Designing a minibinder against a YtkA-like protein

The surface that this binder covered was a patch of beta strands and neighbouring loops, where exposed methionine and leucine side chains lay among histidines and charged residues. It belonged to our target, a YtkA-like domain-containing protein from Kurthia zopfii. All structures and binding changes here were computed rather than measured, reflecting how a prediction model judged each variant's interface.

The target's sequence was: MMKKWAILLFLVATILAGCTDKGEKVQAEPSTMIEVKVDYLVDEKQPFKKELPLSVHVTQGKEDVDDATSVKFEIWNSGEREQGKQYDAKLKGKGVYEAAVPIAKEGVYYVYAHTEARGLHVMPKKQFIIGNPDLKKVKKE

The starting design, a helical minibinder of 77 residues, was: DLREIIRIIRIVIKIARFIRRQVKQYKEYGGDDYRRKQLEKLMKRFYRLMRKEFPSDEYKYLIDFLFKILYFIFLFD

Co-folded model of the target and the binder:
Amino acid sequence: MMKKWAILLFLVATILAGCTDKGEKVQAEPSTMIEVKVDYLVDEKQPFKKELPLSVHVTQGKEDVDDATSVKFEIWNSGEREQGKQYDAKLKGKGVYEAAVPIAKEGVYYVYAHTEARGLHVMPKKQFIIGNPDLKKVKKE
Amino acid sequence: DLREIIRIIRIVIKIARFIRRQVKQYKEYGGDDYRRKQLEKLMKRFYRLMRKEFPSDEYKYLIDFLFKILYFIFLFD
Repeated sequence: MMKKWAILLFLVATILAGCTDKGEKVQAEPSTMIEVKVDYLVDEKQPFKKELPLSVHVTQGKEDVDDATSVKFEIWNSGEREQGKQYDAKLKGKGVYEAAVPIAKEGVYYVYAHTEARGLHVMPKKQFIIGNPDLKKVKKE
Repeated sequence: DLREIIRIIRIVIKIARFIRRQVKQYKEYGGDDYRRKQLEKLMKRFYRLMRKEFPSDEYKYLIDFLFKILYFIFLFD
């Protein structure tokens, strides 16, 4: 005997989905809906060396996340997506996860930081410019 | 009772916004199958959390209905 309120709820859901939006924050959200943030701690421009130090800070609200199930860096040179490799990161403390990734040549690289934490999969992407490649010849990915 | 129904709807809307942000990052990775699998994983996780928060059978039907609508919205997003 739920027909009338089901119709009303459907209409309300449609209206609410269309109206509310950007940037509003509501206090008292359950902790299970707090985003896991994964922030890169290394700059886009890097010198060409045999290894690229990759580092991310994993947080949820104000808490450092030291119990990520996994943090893996997937990295590839621009135009060579199928040659991409994954590297496991290690916790260094206070939510910081790091790996040193071998780099064979200068270029523009893209990284996904595949992070499994608190039941969420968060995978921020970042571009890295290693050495002094010709940026006019690089396709954005 | 009515206050709880409104609370459930508000939480589902917050879940929808959260899932939209999470799913957006998958758009460029792994194709439609990967995105769909991750969407289903997230929705299953939040459904279980909602059922823990609202365990009464009287709310089960509402939660089931709202999550079916949410899945259809994201399937065609």

Helix 1 supplied most of the starting interface. Its Ile11 and Lys14 lay against target Met33, Phe18 rested on target Glu35 and Leu120, and Arg21 formed a salt bridge with that same glutamate. Farther along, Tyr26 hydrogen-bonded to the backbone of target His121, and Tyr29 to target Glu74. From helix 2, Arg45 reached the backbone of target Arg118. Every mutation was made in the binder, each time in the best design so far, which I'll call the current lead.

The first candidate combined Gln22→Tyr and Gln25→Tyr, and it was predicted to bind worse than the starting design. Both glutamines sat on helix 1, grazing the target around Val122. With the tyrosines, the binder could not be placed reliably. Rigid rings may have been awkward so near the target's strand, but there were no new contacts to check that against.

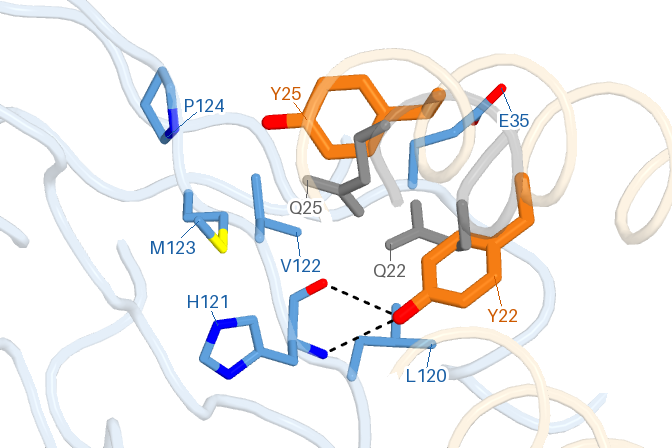
Gln22→Tyr and Gln25→Tyr are shown near target Glu35 and Leu120 through Pro124, with old side chains gray, new ones orange and target residues blue. In every panel, a dashed line is a polar contact in that particular model; the text follows the consensus of the predictions, so the two can differ.

With Arg17→His and Tyr26→Gly, both on helix 1, the binder was predicted to bind more weakly. Arg17 had only brushed target Thr20, whereas Tyr26 had lain against target His121 and Met123. No dependable pose emerged. Glycine removes the ring and hydroxyl and tends to loosen a helix, so I suspected that mutation, though it was not tested alone.

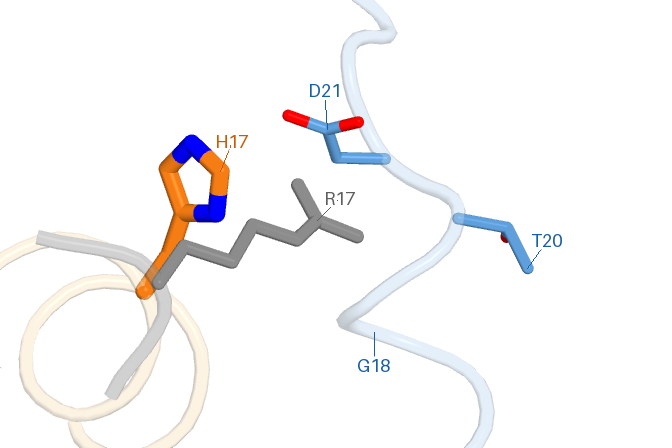
Arg17→His is shown beside target Gly18, Thr20 and Asp21.

Phe18→Tyr came with Tyr29→Leu, and this candidate too was predicted to bind worse. One mutation added a hydroxyl to the ring beside target Glu35 and Leu120; the other removed the group that had bonded to target Glu74. The modelled complex was too uncertain to separate these effects, and the starting design remained the current lead.

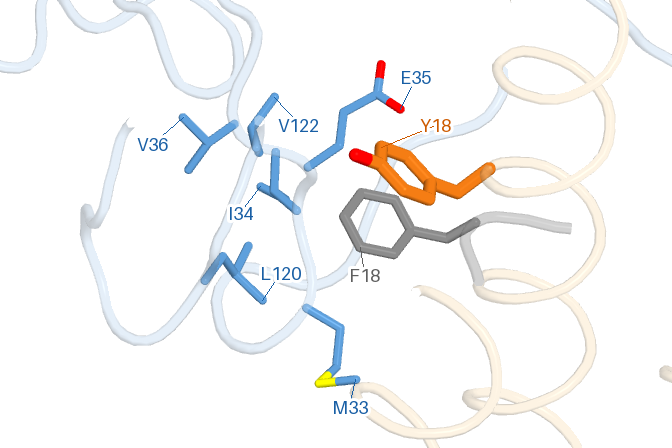
Phe18→Tyr appears among target Met33, Ile34, Glu35 and Leu120.

A candidate carrying Phe46→Tyr and Phe65→Glu was predicted to bind far better. On helix 2, Phe46 had hardly reached target Thr32 and Met33, but in a shifted pose Tyr46 settled against target Met33 and Leu120. On helix 3, Phe65 had lacked a steady partner, and Glu65 just grazed target Lys4. Better coverage of the hydrophobic patch was a plausible explanation, although either mutation could have moved the binder. Both were carried forward.

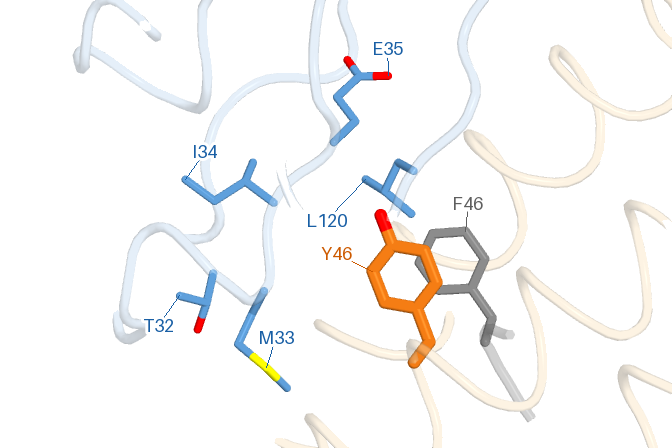
Phe46→Tyr is shown with target Thr32, Met33 and Leu120.

Adding Gln22→Arg and Gly31→Ala gave a design predicted to bind more tightly still. Gln22 had leaned on target Val122, while Arg22 hydrogen-bonded to the backbone of target His121, perhaps helped by a flexible reach that tyrosine lacked. Ala31, at the start of helix 2, gave target Met123 a small nonpolar partner where glycine had offered none. As the binder moved, its Phe18 also gained target Met33 and Ile34. This became the current lead.

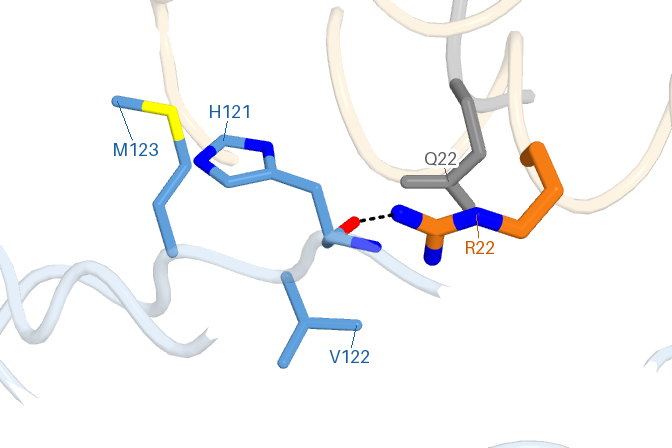
Gln22→Arg appears alongside target His121, Val122 and Met123.

Leu2→Ile with Lys24→Gln left predicted binding about the same. Neither helix 1 position engaged the target steadily, before or after. Binder Ile13 lost its contact with target Leu11, apparently at little cost, and the mutations were not kept.

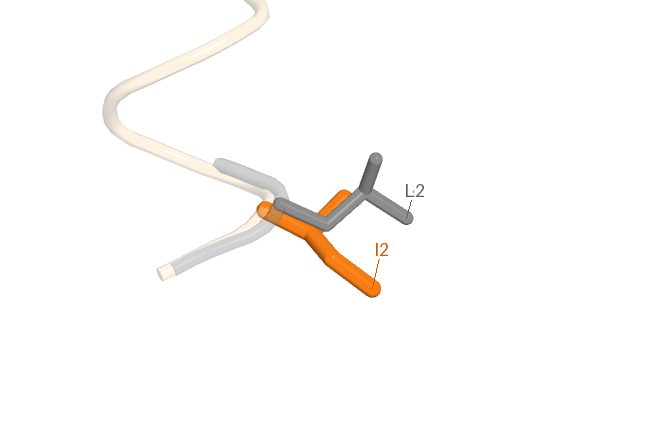
Leu2→Ile is shown with the old binder laid onto the new pose and no target residue close enough to draw.

Next came Met50→Leu on helix 2 and Leu66→Ile on helix 3, a pair predicted to bind far more weakly. The local contacts did not explain it: Leu50 gained target Met33, and position 66 kept target Leu11. The pose shifted, however, and binder Tyr26 lost its packing and side-chain hydrogen bond with target His121. Conservative swaps may thus have disturbed a distant part of the interface. Both were dropped.

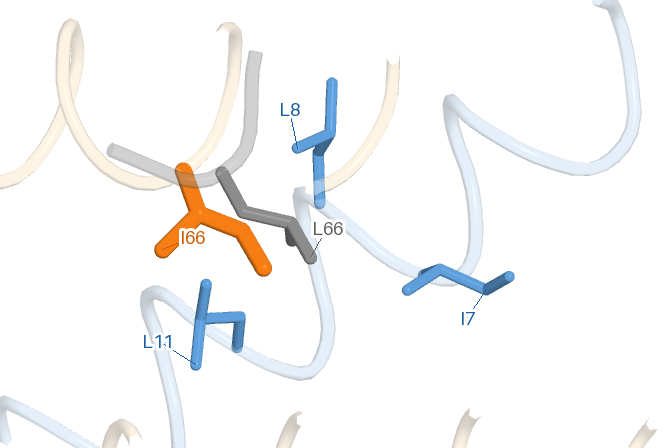
Leu66→Ile is shown near target Ile7, Leu8 and Leu11.

Phe18→Asn, Leu42→Phe, Arg45→His and Leu70→Ile arrived together, and the candidate was predicted to bind far worse. Phe18 had spanned target Thr32 through Glu35 as well as Leu120; the small, polar asparagine retained only Glu35. On helix 2, Phe42 and His45 both touched target Leu120, while position 70 on helix 3 lost a faint contact. Losing the ring at 18 seemed the likeliest cause, though it was not isolated. The current lead stood.

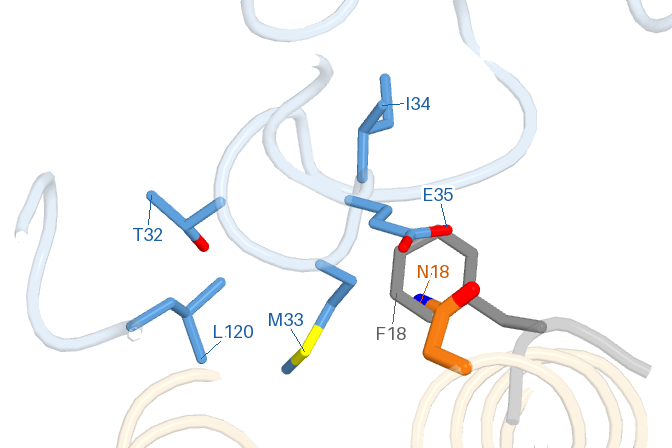
Phe18→Asn appears with target Thr32 through Glu35 and Leu120.

The combination of Lys14→Tyr and Leu42→Gln was predicted to bind more weakly. Position 14 kept target Val26 but lost target Lys25. Position 42 traded hydrophobic contact with target Leu120 for a hydrogen bond to the backbone of target His121, and binder Phe18 slipped off target Met33 and Ile34. New hydrogen bonding apparently did not repay the lost packing, and the candidate was set aside.

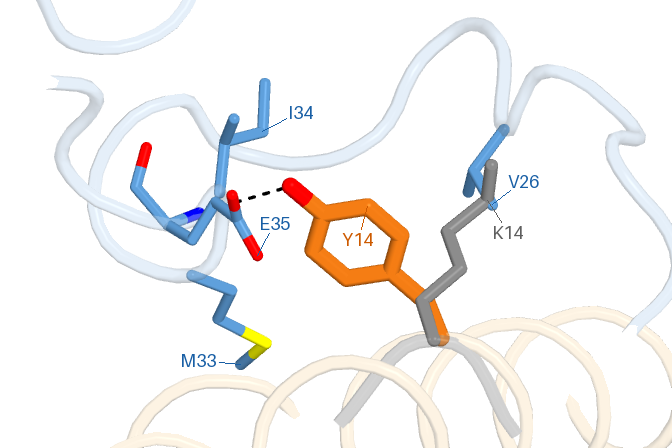
Lys14→Tyr is shown near target Val26 and Met33, with the old binder laid onto the new pose.

With Lys14→Arg and Arg17→Glu, the design was predicted to bind about as well as the current lead. Arg14 stayed against target Val26 and added a hydrogen bond to the backbone of target Glu24, while position 17 remained at the fringe, near target Gly18. These adjustments were not enough to replace the lead.

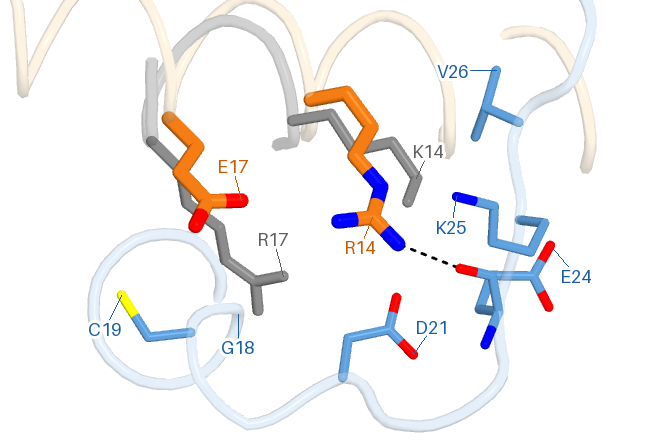
Lys14→Arg and Arg17→Glu appear beside target Gly18, Glu24, Lys25 and Val26.

Another candidate joined Lys14→Arg and Arg17→Glu to Arg10→Glu and Tyr29→Asn, and it was predicted to bind better. Arg14 now formed a salt bridge with target Glu29, while Glu10 and Glu17 had no steady partners. Asn29 preserved a backbone hydrogen bond to target Tyr112 and contact with target Pro124. It gave up target Val122 and Met123 but bonded to the backbone of target Lys125, a role that suits a short amide. Since the mutations at 14 and 17 had been neutral as a pair, those at 10 or 29 probably mattered, perhaps in concert with them. All four entered the current lead.

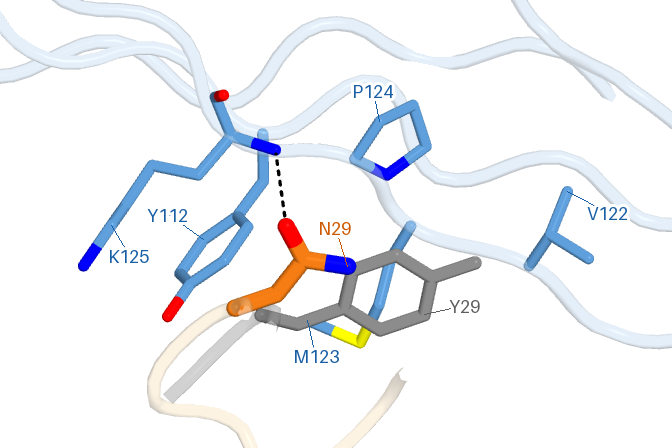
Tyr29→Asn is shown with target Tyr112 and Val122 through Lys125.

Leu49→Ile and Leu66→Met made no appreciable difference to predicted binding. Position 49, on helix 2, still only skimmed target Thr32, and position 66 lost a marginal contact with target Leu11. Little had rested on either side chain at the interface, and neither mutation was retained.

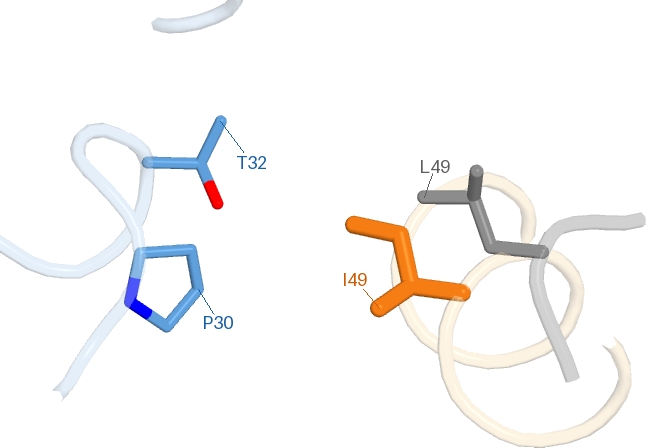
Leu49→Ile appears next to target Pro30 and Thr32.

The candidate with Ile11→Leu and Arg48→Asn was likewise predicted to bind about the same. Ile11 had left the interface as the pose evolved, and neither it, Arg48 on helix 2, nor their replacements held a lasting target contact. The current lead was unchanged.

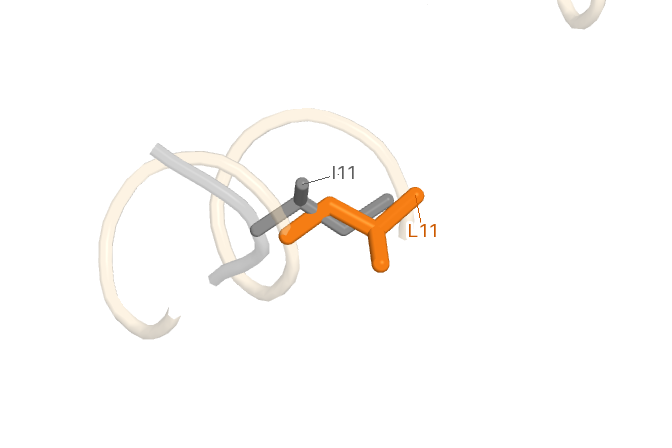
Ile11→Leu is shown with no target residue near enough to draw.

When Arg14→Lys was paired with Tyr26→Gln, the binder was predicted to bind far more weakly. Arg14 had paired with target Glu29, and Tyr26 had bonded to both the backbone and side chain of target His121 while lying against target Met123. The variant had no trustworthy pose and was discarded. Lysine had served at 14 in earlier leads, so suspicion again fell on losing the tyrosine: glutamine can form hydrogen bonds but offers no broad aromatic face.

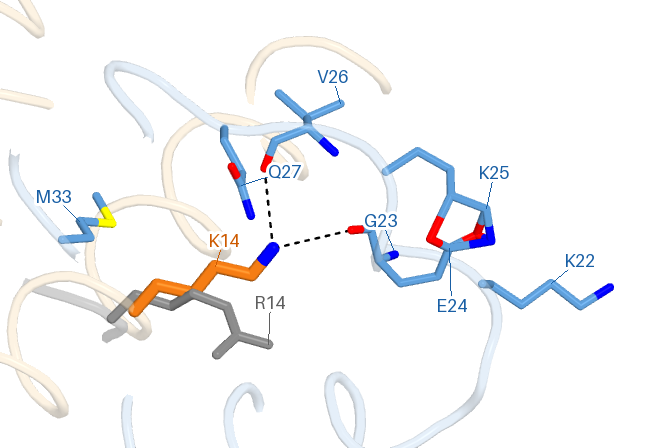
Arg14→Lys is shown near target Lys22 through Gln27 and Met33.

Val23→Leu together with Leu49→Ile left predicted binding essentially level. Position 23, on helix 1, stayed out of contact, while Ile49 sat more firmly on target Thr32. In the shifted pose, binder Gln25 gained a hydrogen bond to the backbone of target His121, but binder Asn29 lost its bond to target Lys125. Gains and losses may have cancelled, and the current lead stayed.

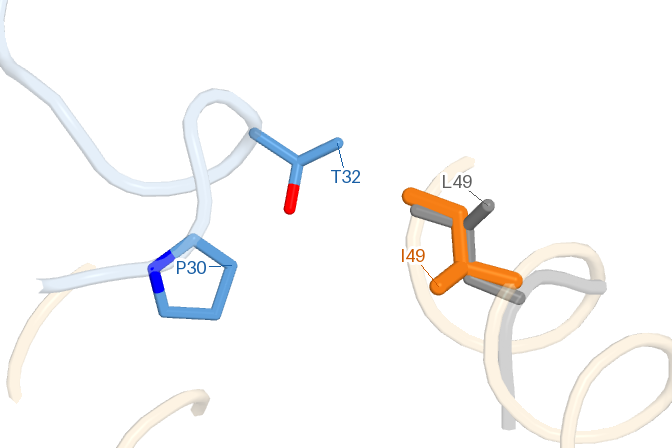
Leu49→Ile is shown with target Pro30 and Thr32.

On helix 3, Tyr61→Phe and Glu65→Lys gave a candidate predicted to bind about equally well, and it was not adopted. Neither position had a steady target partner in either design. Tolerance of this charge reversal suggested that the acid at 65 was dispensable, which pointed indirectly to Tyr46 in the earlier gain, though removing Phe65 might also have helped.

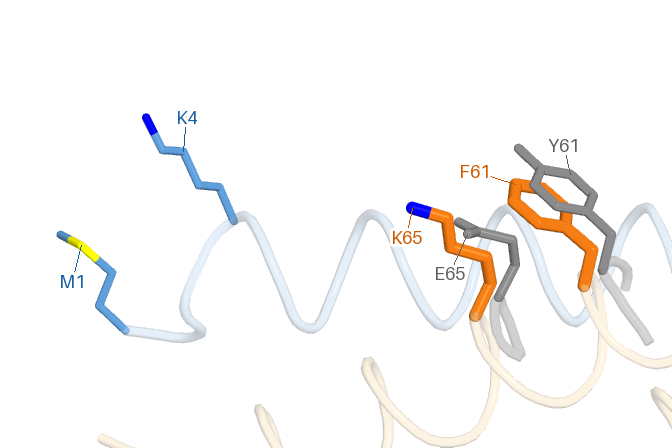
Tyr61→Phe and Glu65→Lys appear near target Met1 and Lys4.

A design with Val12→Asn on helix 1 and Leu62→Phe on helix 3 was predicted to bind far worse and was dropped. Neither original residue had consistently touched the target, and the new complex could not be modelled with confidence, so contacts offered no explanation. A polar group or a bulkier ring may have upset packing between the binder's own helices.

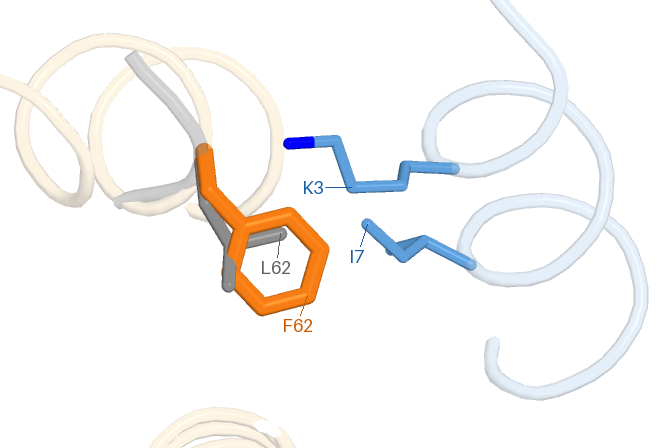
Leu62→Phe is shown near target Lys3 and Ile7, with the variant laid onto the earlier design's pose.

Glu10→Arg and Tyr61→Asp produced about the same predicted binding and were not kept. Both positions remained without steady partners, although the pose moved and binder Ile73 met target Ile15. Restoring Arg10 at no evident cost hinted that Asn29 had mattered more than Glu10 when they arrived together.

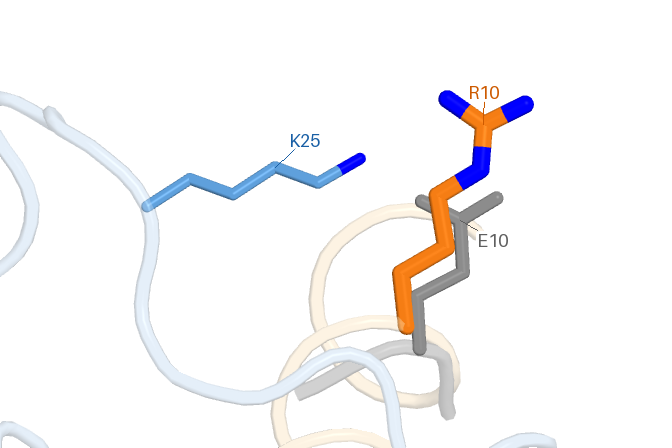
Glu10→Arg is shown with target Lys25.

The best design overall was therefore the one carrying Arg10→Glu, Lys14→Arg, Arg17→Glu, Gln22→Arg, Tyr29→Asn, Gly31→Ala, Phe46→Tyr and Phe65→Glu. It was predicted to bind far better than the start, with a confidently modelled interface.

Its sequence was: DLREIIRIIEIVIRIAEFIRRRVKQYKENGADDYRRKQLEKLMKRYYRLMRKEFPSDEYKYLIDELFKILYFIFLFD

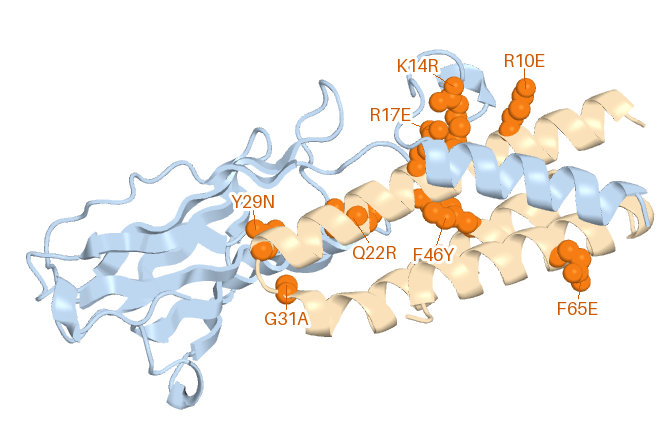
The whole final complex is shown with the target pale blue, the binder pale orange and side chains that differ from the start as orange spheres.

So what did this target want from a binder? The predictions favored an interface built on helices 1 and 2, though mutations always came in groups and individual roles remained inferences. The target's hydrophobic patch around Met33 and Leu120 was best covered by aromatic and aliphatic side chains, namely binder Ile15, Phe18, Leu42 and Tyr46. Target His121 and Met123 suited binder Tyr26, which combined packing with hydrogen bonding, with the small Ala31 also against that methionine.

Around this centre, the predictions favored polar side chains that reached the target's backbone, as binder Arg22, Asn29 and Arg45 did, and positive charges at binder positions 14 and 21, facing target Glu29 and Glu35. They disfavored candidates that replaced Phe18 or Tyr26, made position 42 polar, or put tyrosines at both 22 and 25. They also argued for leaving the binder's hydrophobic pairs Val12 and Leu62, and Met50 and Leu66, alone, since changing either pair brought a large predicted loss despite their limited contact with the target.